# Minibinder design against a methyltransferase DNA-binding domain protein

The target was the methylated-DNA-[protein]-cysteine S-methyltransferase DNA binding domain-containing protein from Beutenbergiaceae.

Target sequence: MSNPRPRGPAVAEAVAAFIECTLDLAAEIPPGRVSTYGRIALEARVRCGRGSARGVGRVMATRGDEIPWWRVVTASGAPAERVGDRALALLREEGTPLVGGRVDLTAALHTFDLGTVVPDDGAADDTADDDIDERERTHA

Starting binder sequence: SLSEEELFDVLFDEFADKLLNRMKKAKAKAEKKIAKSGGEADVREIKKDLRKEYKKIFNEIAEEFAN

The predicted pose of the binder on its target:
Amino acid sequence: MSNPRPRGPAVAEAVAAFIECTLDLAAEIPPGRVSTYGRIALEARVRCGRGSARGVGRVMATRGDEIPWWRVVTASGAPAERVGDRALALLREEGTPLVGGRVDLTAALHTFDLGTVVPDDGAADDTADDDIDERERTHA
Amino acid sequence: SLSEEELFDVLFDEFADKLLNRMKKAKAKAEKKIAKSGGEADVREIKKDLRKEYKKIFNEIAEEFAN
Repeated sequence: MSNPRPRGPAVAEAVAAFIECTLDLAAEIPPGRVSTYGRIALEARVRCGRGSARGVGRVMATRGDEIPWWRVVTASGAPAERVGDRALALLREEGTPLVGGRVDLTAALHTFDLGTVVPDDGAADDTADDDIDERERTHA
Repeated sequence: SLSEEELFDVLFDEFADKLLNRMKKAKAKAEKKIAKSGGEADVREIKKDLRKEYKKIFNEIAEEFAN
């Protein structure tokens, strides 16, 4: 039996699932650990069928205040530029390994349940700076 | 022509773009209210109203895509 091509309701459900999955994944990161936009995107793709680093960045820019947003960084270990000083202060308070104003990803990267198989060099999709629009400051 | 998967991806991106842009605007209005508020109870109520607004926005866009 063939299904009809996905349309409005299926698309809406997929978007909602991706947003909630992204927020859930960010909420799972414990103090002292971090993840990246690309690794969250990969895990969202595993859990809910879709994920991109651009999409994760957009969710974070809009709803990051609902989760520990400072624990999500770029592939270089840098927090999002807009909130970088505030993010580093929160990371330092939690004891997150830092090197020269960046997270030491080798030491701090969180592994999600059923962990990603992506090598630690997933940088191509981890930079969300181009996809983060003119942004409101999020409070910590 | 686009494959079924490619068409779904295009529609997914269009929906997500519309939704997150409108949610961003609603959040900015809520943040202005929070800046004028007098306490934690007011902030909690403003955030609750924002979550209701997010759901309203989602339903409006979902209706637009239901064709």

All structures and binding effects described here were computed, and none was measured.

## 1. F15D and A28P

In the starting binder, the initial template, Phe15 rested on target Val11, Ala12 and Val15, while Ala28 had no lasting contact. With F15D and A28P, predicted binding was greatly reduced, and the template stayed. No reliable complex emerged. Aspartate probably suited that nonpolar patch poorly, and proline may also have disrupted the binder's first helix.

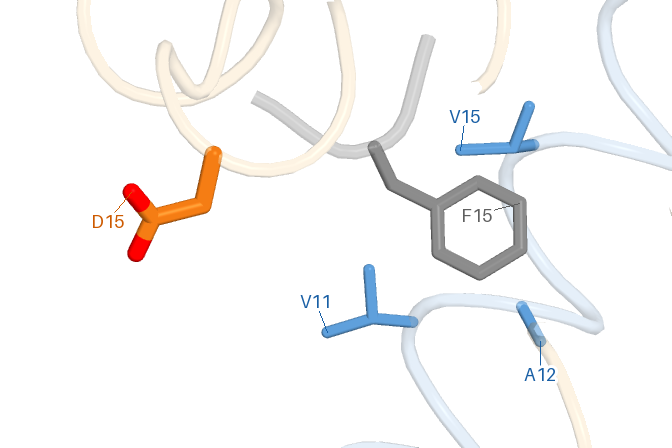
F15D overlaid on the template's pose near target Val11, Ala12 and Val15, with the old side chain gray, the new one orange and target residues blue. Here and below, any dashes link polar atoms that lie close in one sampled model; the text goes by what most predictions agree on, which may be fewer bonds.

## 2. F8L and F12H

F8L and F12H replaced two binder rings: Phe8 lay against target Ala10, Val11, Ala14 and Arg50, and Phe12 against Ala14, Val15, Phe18 and Arg50. The candidate came out far behind in the prediction and was dropped. Its position on the target was uncertain. Smaller leucine and more polar histidine may have covered this largely hydrophobic surface less well.

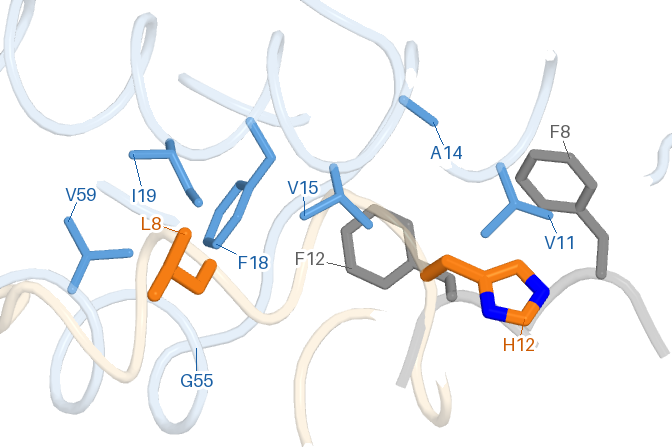
F8L and F12H overlaid on the template's pose, near target Val11, Ala14, Val15 and Phe18.

## 3. K24R and R51S

Before K24R and R51S, binder Lys24 only grazed target Thr62 and Glu134. Binder Arg51 formed a salt bridge with target Glu66 but also sat near the like-charged Arg63. Predicted affinity was about the same, so the template was kept. Arg24 brushed Thr62, and Ser51 made no regular contact. Losing an attraction and a repulsion together may have evened out.

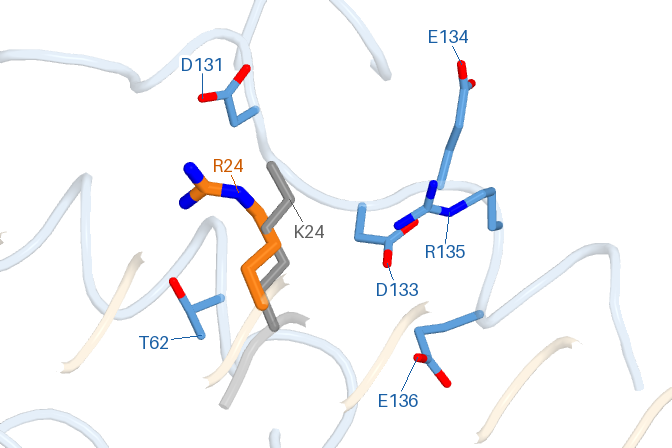
K24R with target Thr62, Glu134 and their neighbors.

## 4. L7K, D9S and F12Y

This candidate combined L7K, D9S and F12Y. Binder Leu7 had no persistent contact, Asp9 paired with target Arg50, and Phe12 covered target Ala14, Val15, Phe18 and Arg50. The modelled interaction got stronger, and the candidate became the template.

Lys7 lay along target Arg7 despite their matching charges, Ser9 only skimmed Arg50, and Tyr12 kept the old ring's contacts except Phe18. Tyrosine plausibly preserved the aromatic packing while adding a hydroxyl suited to a polar edge, but no single mutation could be credited.

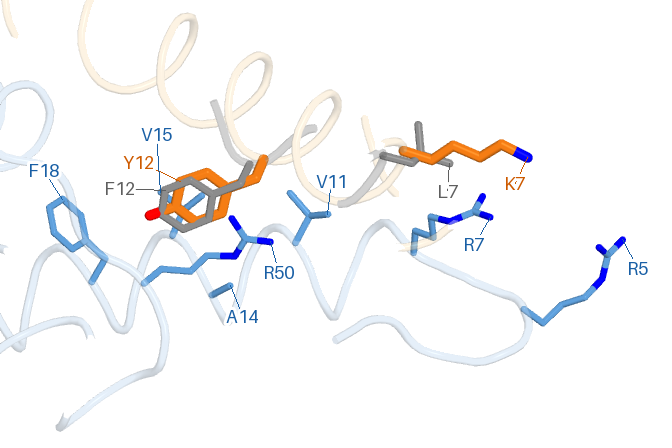
F12Y and L7K near target Arg7, Ala14, Val15, Phe18 and Arg50.

## 5. E14K and E31D

E14K and E31D changed two binder glutamates, neither of which touched the target consistently. Predicted binding was improved, and both mutations joined the template. Lys14 and Asp31 made no consistent contact either, so the interface contacts did not explain the gain.

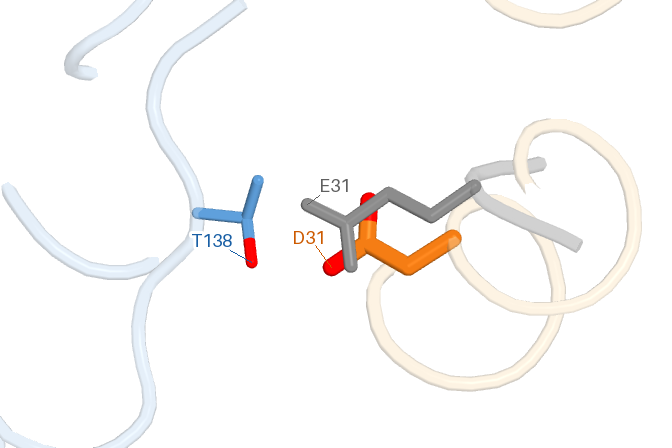
E31D shown with target Thr138.

## 6. F15Y, A16V and A62K

Next came F15Y, A16V and A62K. Binder Phe15 sat on target Val11, Ala12 and Val15, Ala16 met target Val15, and Ala62 lightly touched target Ala12. This candidate was expected to be a much weaker binder and was set aside.

Tyr15 and Val16 kept the same partners and Lys62 pressed against Ala12, while binder Tyr54 lost its packing against target Thr62. Three larger side chains, two of them more polar, may have crowded a closely fitting nonpolar patch.

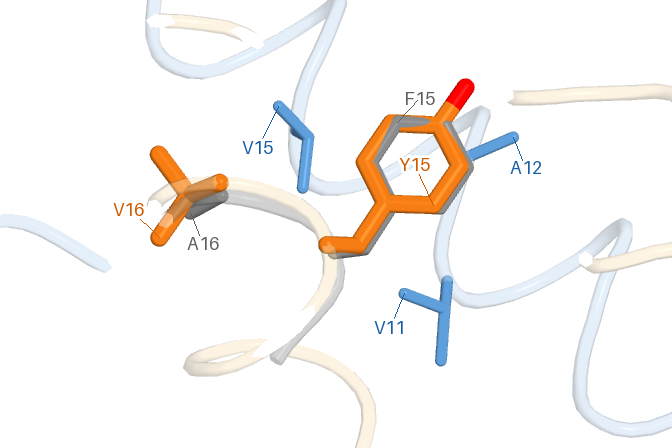
F15Y and A16V beside target Val11, Ala12 and Val15.

## 7. F8E and N21D

F8E and N21D introduced two acids. Binder Phe8 had contacted target Ala10, Val11, Ala14 and Arg50, and Asn21 had hydrogen-bonded to target Arg58. Predicted affinity was far lower, leaving the template in place.

Asp21 gained a salt bridge to Arg58, but Glu8 hardly reached Val11 and Arg50, and binder Ser9 lost a hydrogen bond it made to Arg50 in the template. The missing ring probably cost more than the new charge pair supplied.

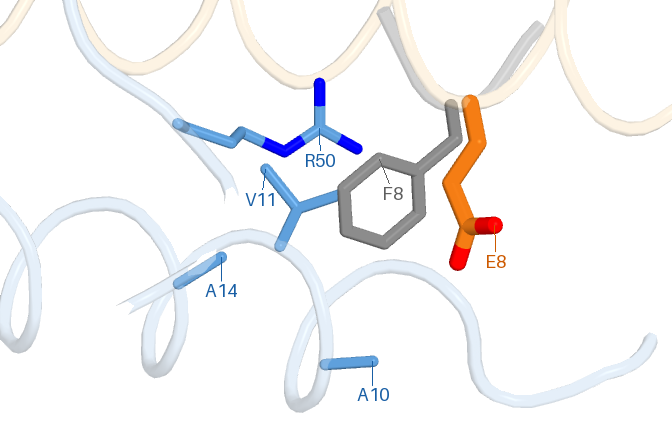
F8E with target Ala10, Val11, Ala14 and Arg50.

## 8. K7H and Y12M

K7H and Y12M altered binder Lys7, which ran beside target Arg7, and Tyr12, which rested on target Ala14, Val15 and Arg50. The modelled interaction got much weaker, and neither mutation was kept. The binder could not be placed with confidence. Flexible methionine may have been a poor substitute for a broad, flat ring, though His7 could have contributed.

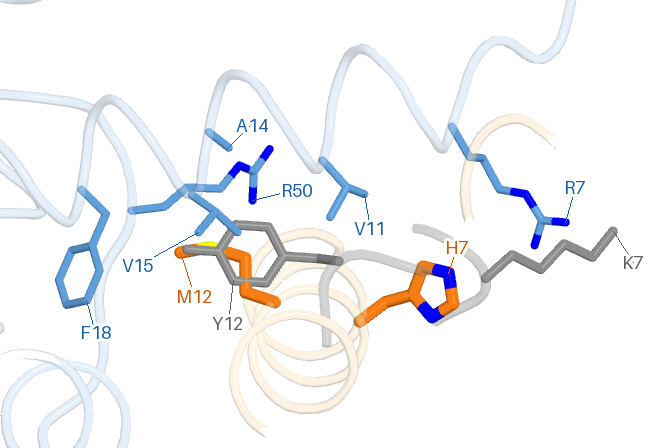
Y12M and K7H near target Arg7, Ala14, Val15 and Arg50.

## 9. Y12E and L19V

Y12E was paired with L19V. Binder Tyr12 spanned target Ala14, Val15 and Arg50, whereas Leu19 had only marginal contact with target Val15 and Ile19. The prediction put the candidate far behind, and the template stood. No dependable binding geometry was found. Even with Arg50 nearby, glutamate was probably ill suited to covering alanine and valine, and valine at position 19 may have weakened the binder's helix.

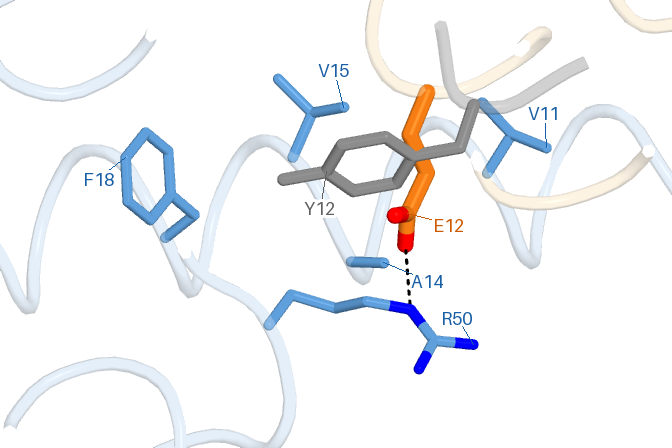
Y12E near target Ala14, Val15, Phe18 and Arg50.

## 10. L20F and K24E

Ahead of L20F and K24E, binder Leu20 leaned on target Arg58 and Val59, and Lys24 just reached target Thr62. Predicted affinity was higher, and this candidate took over as the template.

Phe20 kept both partners and added target Ile19. Glu24 formed a salt bridge with Arg58 and settled against Thr62, although a backbone hydrogen bond between binder Asp17 and Arg58 disappeared. The ring may have filled more of the hydrophobic surface while the acid complemented the arginine, but their shares were not separated.

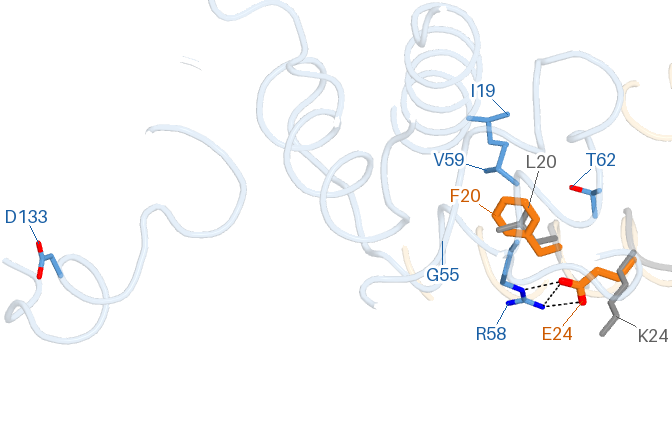
L20F and K24E with target Ile19, Arg58, Val59 and Thr62.

## 11. F20D and R51E

F20D and R51E replaced binder Phe20, which lay on target Ile19, Arg58 and Val59, and Arg51, which was salt-bridged to target Glu66. Predicted binding was sharply reduced, so both were discarded. The model gave no trustworthy complex. Asp20 would have put a charge against hydrophobic side chains, and Glu51 would have faced another acid, so either could have been responsible.

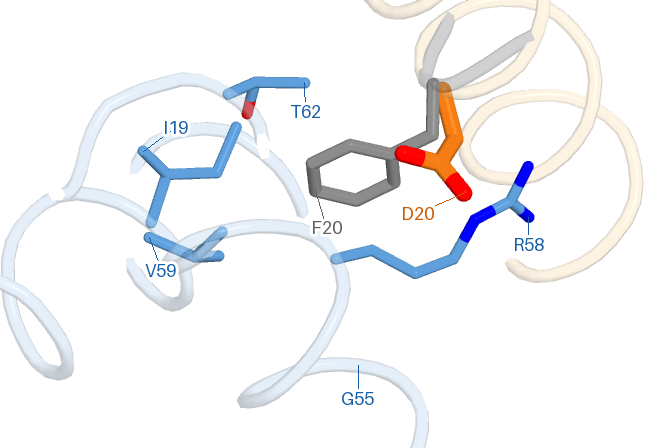
F20D overlaid on the template's pose, near target Ile19, Arg58 and Val59.

## 12. E5R, N21Q and E24Y

This candidate carried E5R, N21Q and E24Y. Binder Glu5 grazed target Arg50, Asn21 hydrogen-bonded to target Arg58, and Glu24 bridged to Arg58 while touching Thr62. It came out roughly level in the prediction and was not adopted.

Arg5 and Gln21 had no stable partners. Tyr24 lay against target Thr62 and Arg135 and hydrogen-bonded to Glu136. These contacts may have offset the lost links to Arg58, or those links may have mattered little.

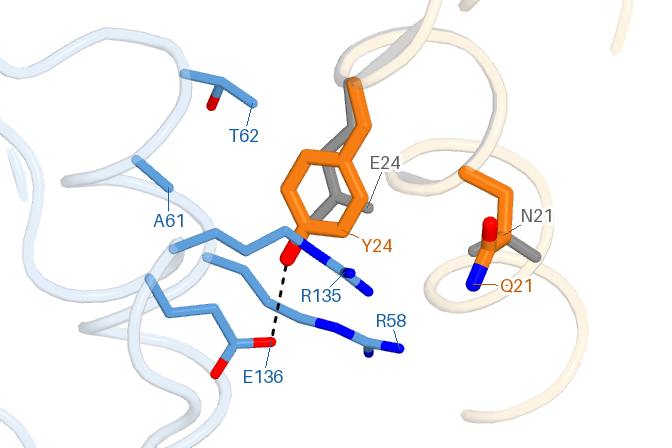
E24Y and N21Q near target Arg58, Thr62, Arg135 and Glu136, with the old binder overlaid on the new pose.

## 13. E4K and E24A

E4K and E24A changed two binder glutamates that formed salt bridges, Glu4 with target Arg7 and Glu24 with target Arg58. Predicted binding was essentially unchanged, and the template remained.

Lys4 made no lasting contact, Ala24 scarcely met target Thr62, and binder Leu11 came away from Arg7. Both bridges therefore seemed dispensable, which suggested that Phe20 had mattered more than Glu24 in candidate 10.

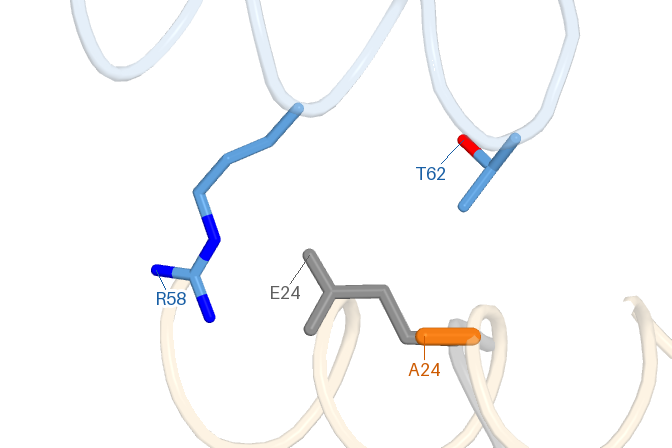
E24A beside target Arg58 and Thr62.

## 14. E5Q, N21S and F65L

E5Q, N21S and F65L were tried together. Binder Glu5 and Phe65 only brushed target Arg50 and Gly8, respectively, and Asn21 hydrogen-bonded to target Arg58. The modelled interaction stayed about as strong, and the template was retained.

Gln5 had no regular partner, Ser21 preserved the hydrogen bond, and Leu65 fitted against target Gly8 and Val11. Binder Leu11 also picked up Val11. This extra packing was perhaps too peripheral to matter.

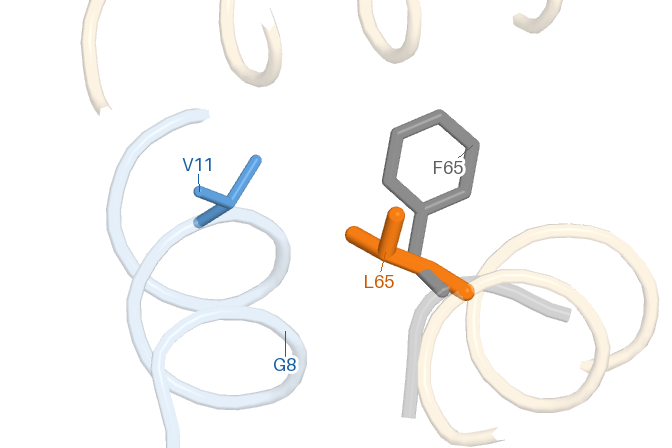
F65L with target Gly8 and Val11.

## 15. E5V and F58W

Before E5V and F58W, binder Glu5 was at the fringe of target Arg50, and Phe58 covered target Ala12 and Ala16. The candidate was expected to bind about as well as the template, which stayed. Val5 made no sustained contact, while Trp58 kept both alanines and reached target Val15. The site apparently had room for a larger ring without rewarding it.

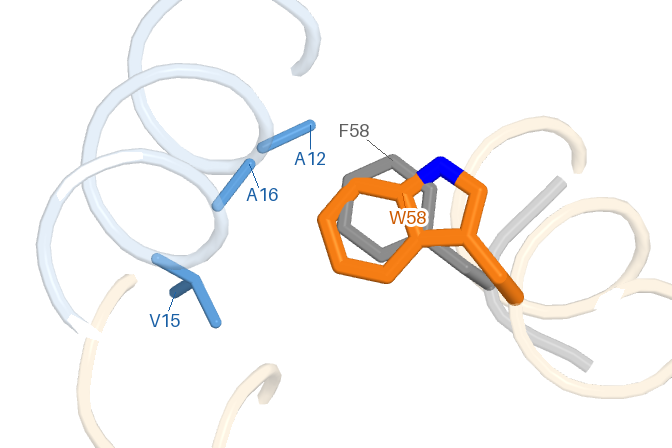
F58W with target Ala12, Val15 and Ala16.

## 16. Y12K, K47E and R51W

Y12K, K47E and R51W changed binder Tyr12, which sat on target Ala14, Val15 and Arg50, along with Lys47 and Arg51, salt-bridged to target Asp65 and Glu66, respectively. Predicted affinity was much lower, and the candidate was dropped.

No convincing placement was obtained. Lys12 would have faced a positive charge and Glu47 a negative one. Every candidate with a residue other than phenylalanine or tyrosine at position 12 had fared badly, pointing to the ring's importance, though each carried other mutations.

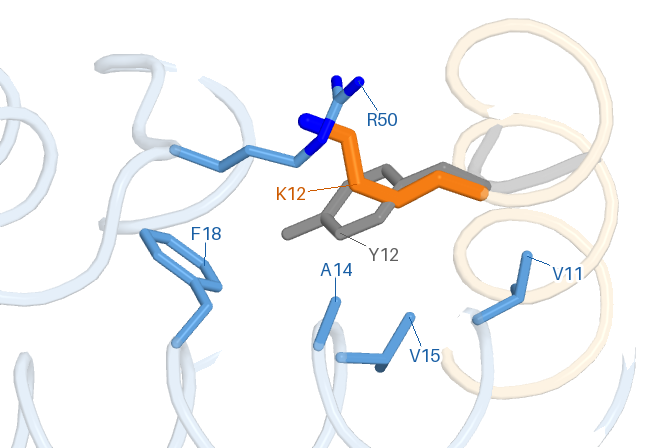
Y12K overlaid on the template's pose, near target Ala14, Val15 and Arg50.

## 17. K7L and L11D

K7L and L11D altered two binder residues that both lay against target Arg7. Predicted binding showed no clear change, so the template was kept.

Leu7 still touched Arg7 but without the charge repulsion. Asp11 formed a salt bridge with it and contacted target Val11, and binder Phe8 also reached Arg7. The contacts looked favorable and did not explain the lack of a gain.

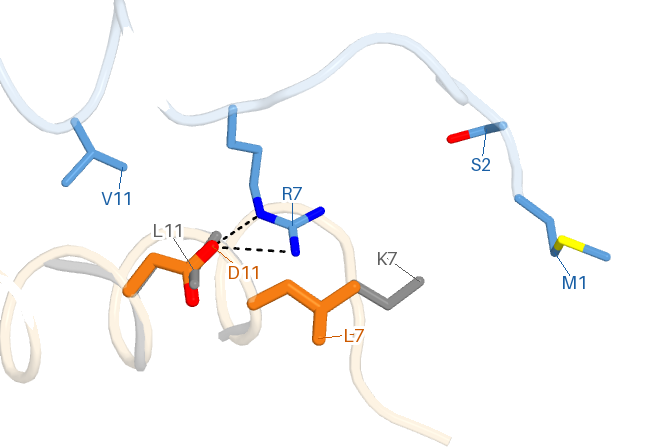
L11D and K7L near target Arg7 and Val11.

## 18. S9Q, F15L and Y54N

This candidate combined S9Q, F15L and Y54N. Binder Ser9 hydrogen-bonded to target Arg50, and Phe15 covered target Val11, Ala12 and Val15. Binder Tyr54 rested on target Thr62 and Arg63 and hydrogen-bonded to the Thr62 backbone. Predicted affinity was similar, and the mutations were not carried forward.

Gln9 and Leu15 preserved the old contacts, while Asn54 kept only a light touch. Binder Leu11 and Lys47 gained packing against target Val11 and Asp65, respectively, and binder Arg51 lost its bridge to target Glu66. Position 15 seemed to need nonpolar character more than a ring.

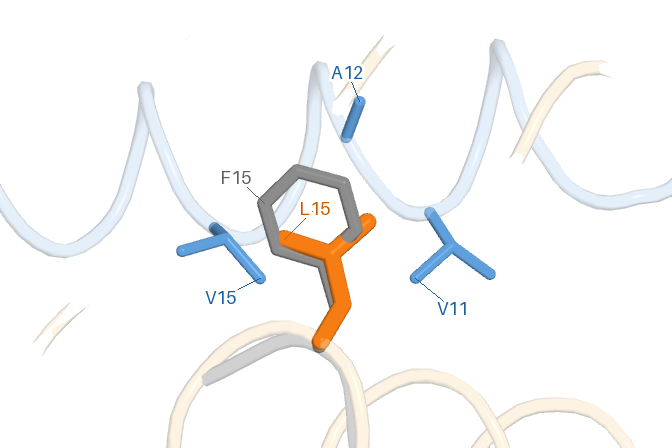
F15L beside target Val11, Ala12 and Val15.

## 19. Y54T and F58L

Y54T and F58L replaced two rings on the binder's second helix. Tyr54 had engaged target Thr62 and Arg63, and Phe58 had covered target Ala12 and Ala16. The modelled interaction got weaker, and the template stayed.

Thr54 only skimmed Arg63, and Leu58 hardly reached the alanines. Since candidate 18 had tolerated losing Tyr54, the likelier cause was the smaller side chain at position 58, or the loss of both rings at once.

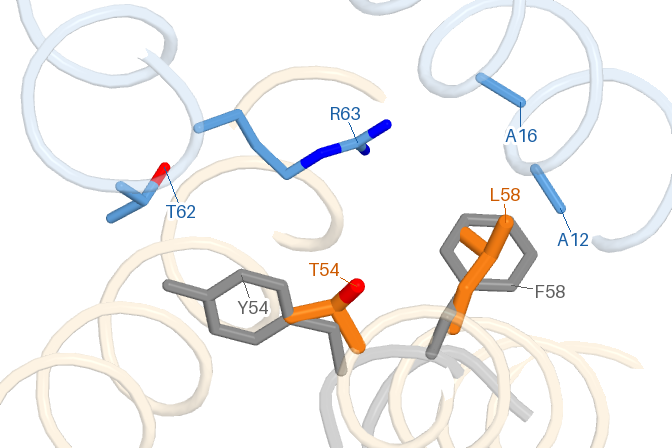
Y54T and F58L with target Ala12, Ala16, Thr62 and Arg63.

## The final design and the target's preferences

Candidate 10 was the best overall, carrying L7K, D9S, F12Y, E14K, L20F, K24E and E31D. Its interface was modelled with confidence, and it was expected to be a much stronger binder than the starting design.

Final sequence: SLSEEEKFSVLYDKFADKLFNRMEKAKAKADKKIAKSGGEADVREIKKDLRKEYKKIFNEIAEEFAN

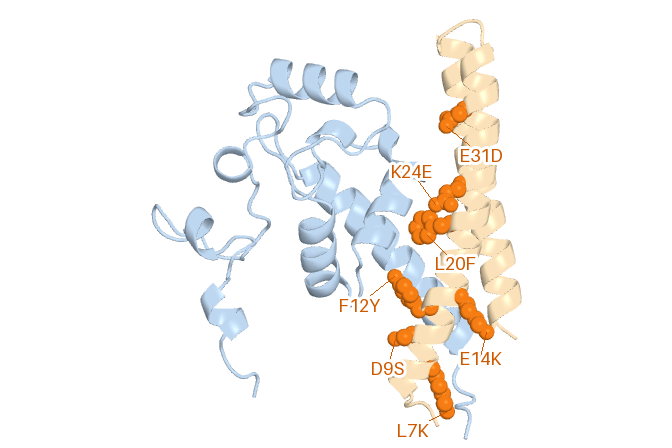
The final complex, with the target pale blue, the binder pale orange and side chains that differ from the start as orange spheres.

The predictions favored hydrophobic coverage of the target helix running from Ala10 to Ile19, extending to Arg50 and Val59. On the binder, that meant phenylalanine at position 8, tyrosine or phenylalanine at 12, phenylalanine or leucine at 15, preferably phenylalanine at 20, and phenylalanine or tryptophan at 58. Because mutations came in groups, these preferences were inferred from patterns across candidates.

Around that core, binder Asp17 paired with target Arg54 and Arg58, and Lys47 with target Asp65, though neither was tested alone. Positions 4, 5, 7, 9, 11, 21, 24 and 51 tolerated substitutions, and an added salt bridge did not guarantee higher predicted affinity. The predictions argued most against placing a charge at binder positions 8, 12, 15 or 20, and also against enlarging 15, 16 and 62 together or shrinking both 54 and 58.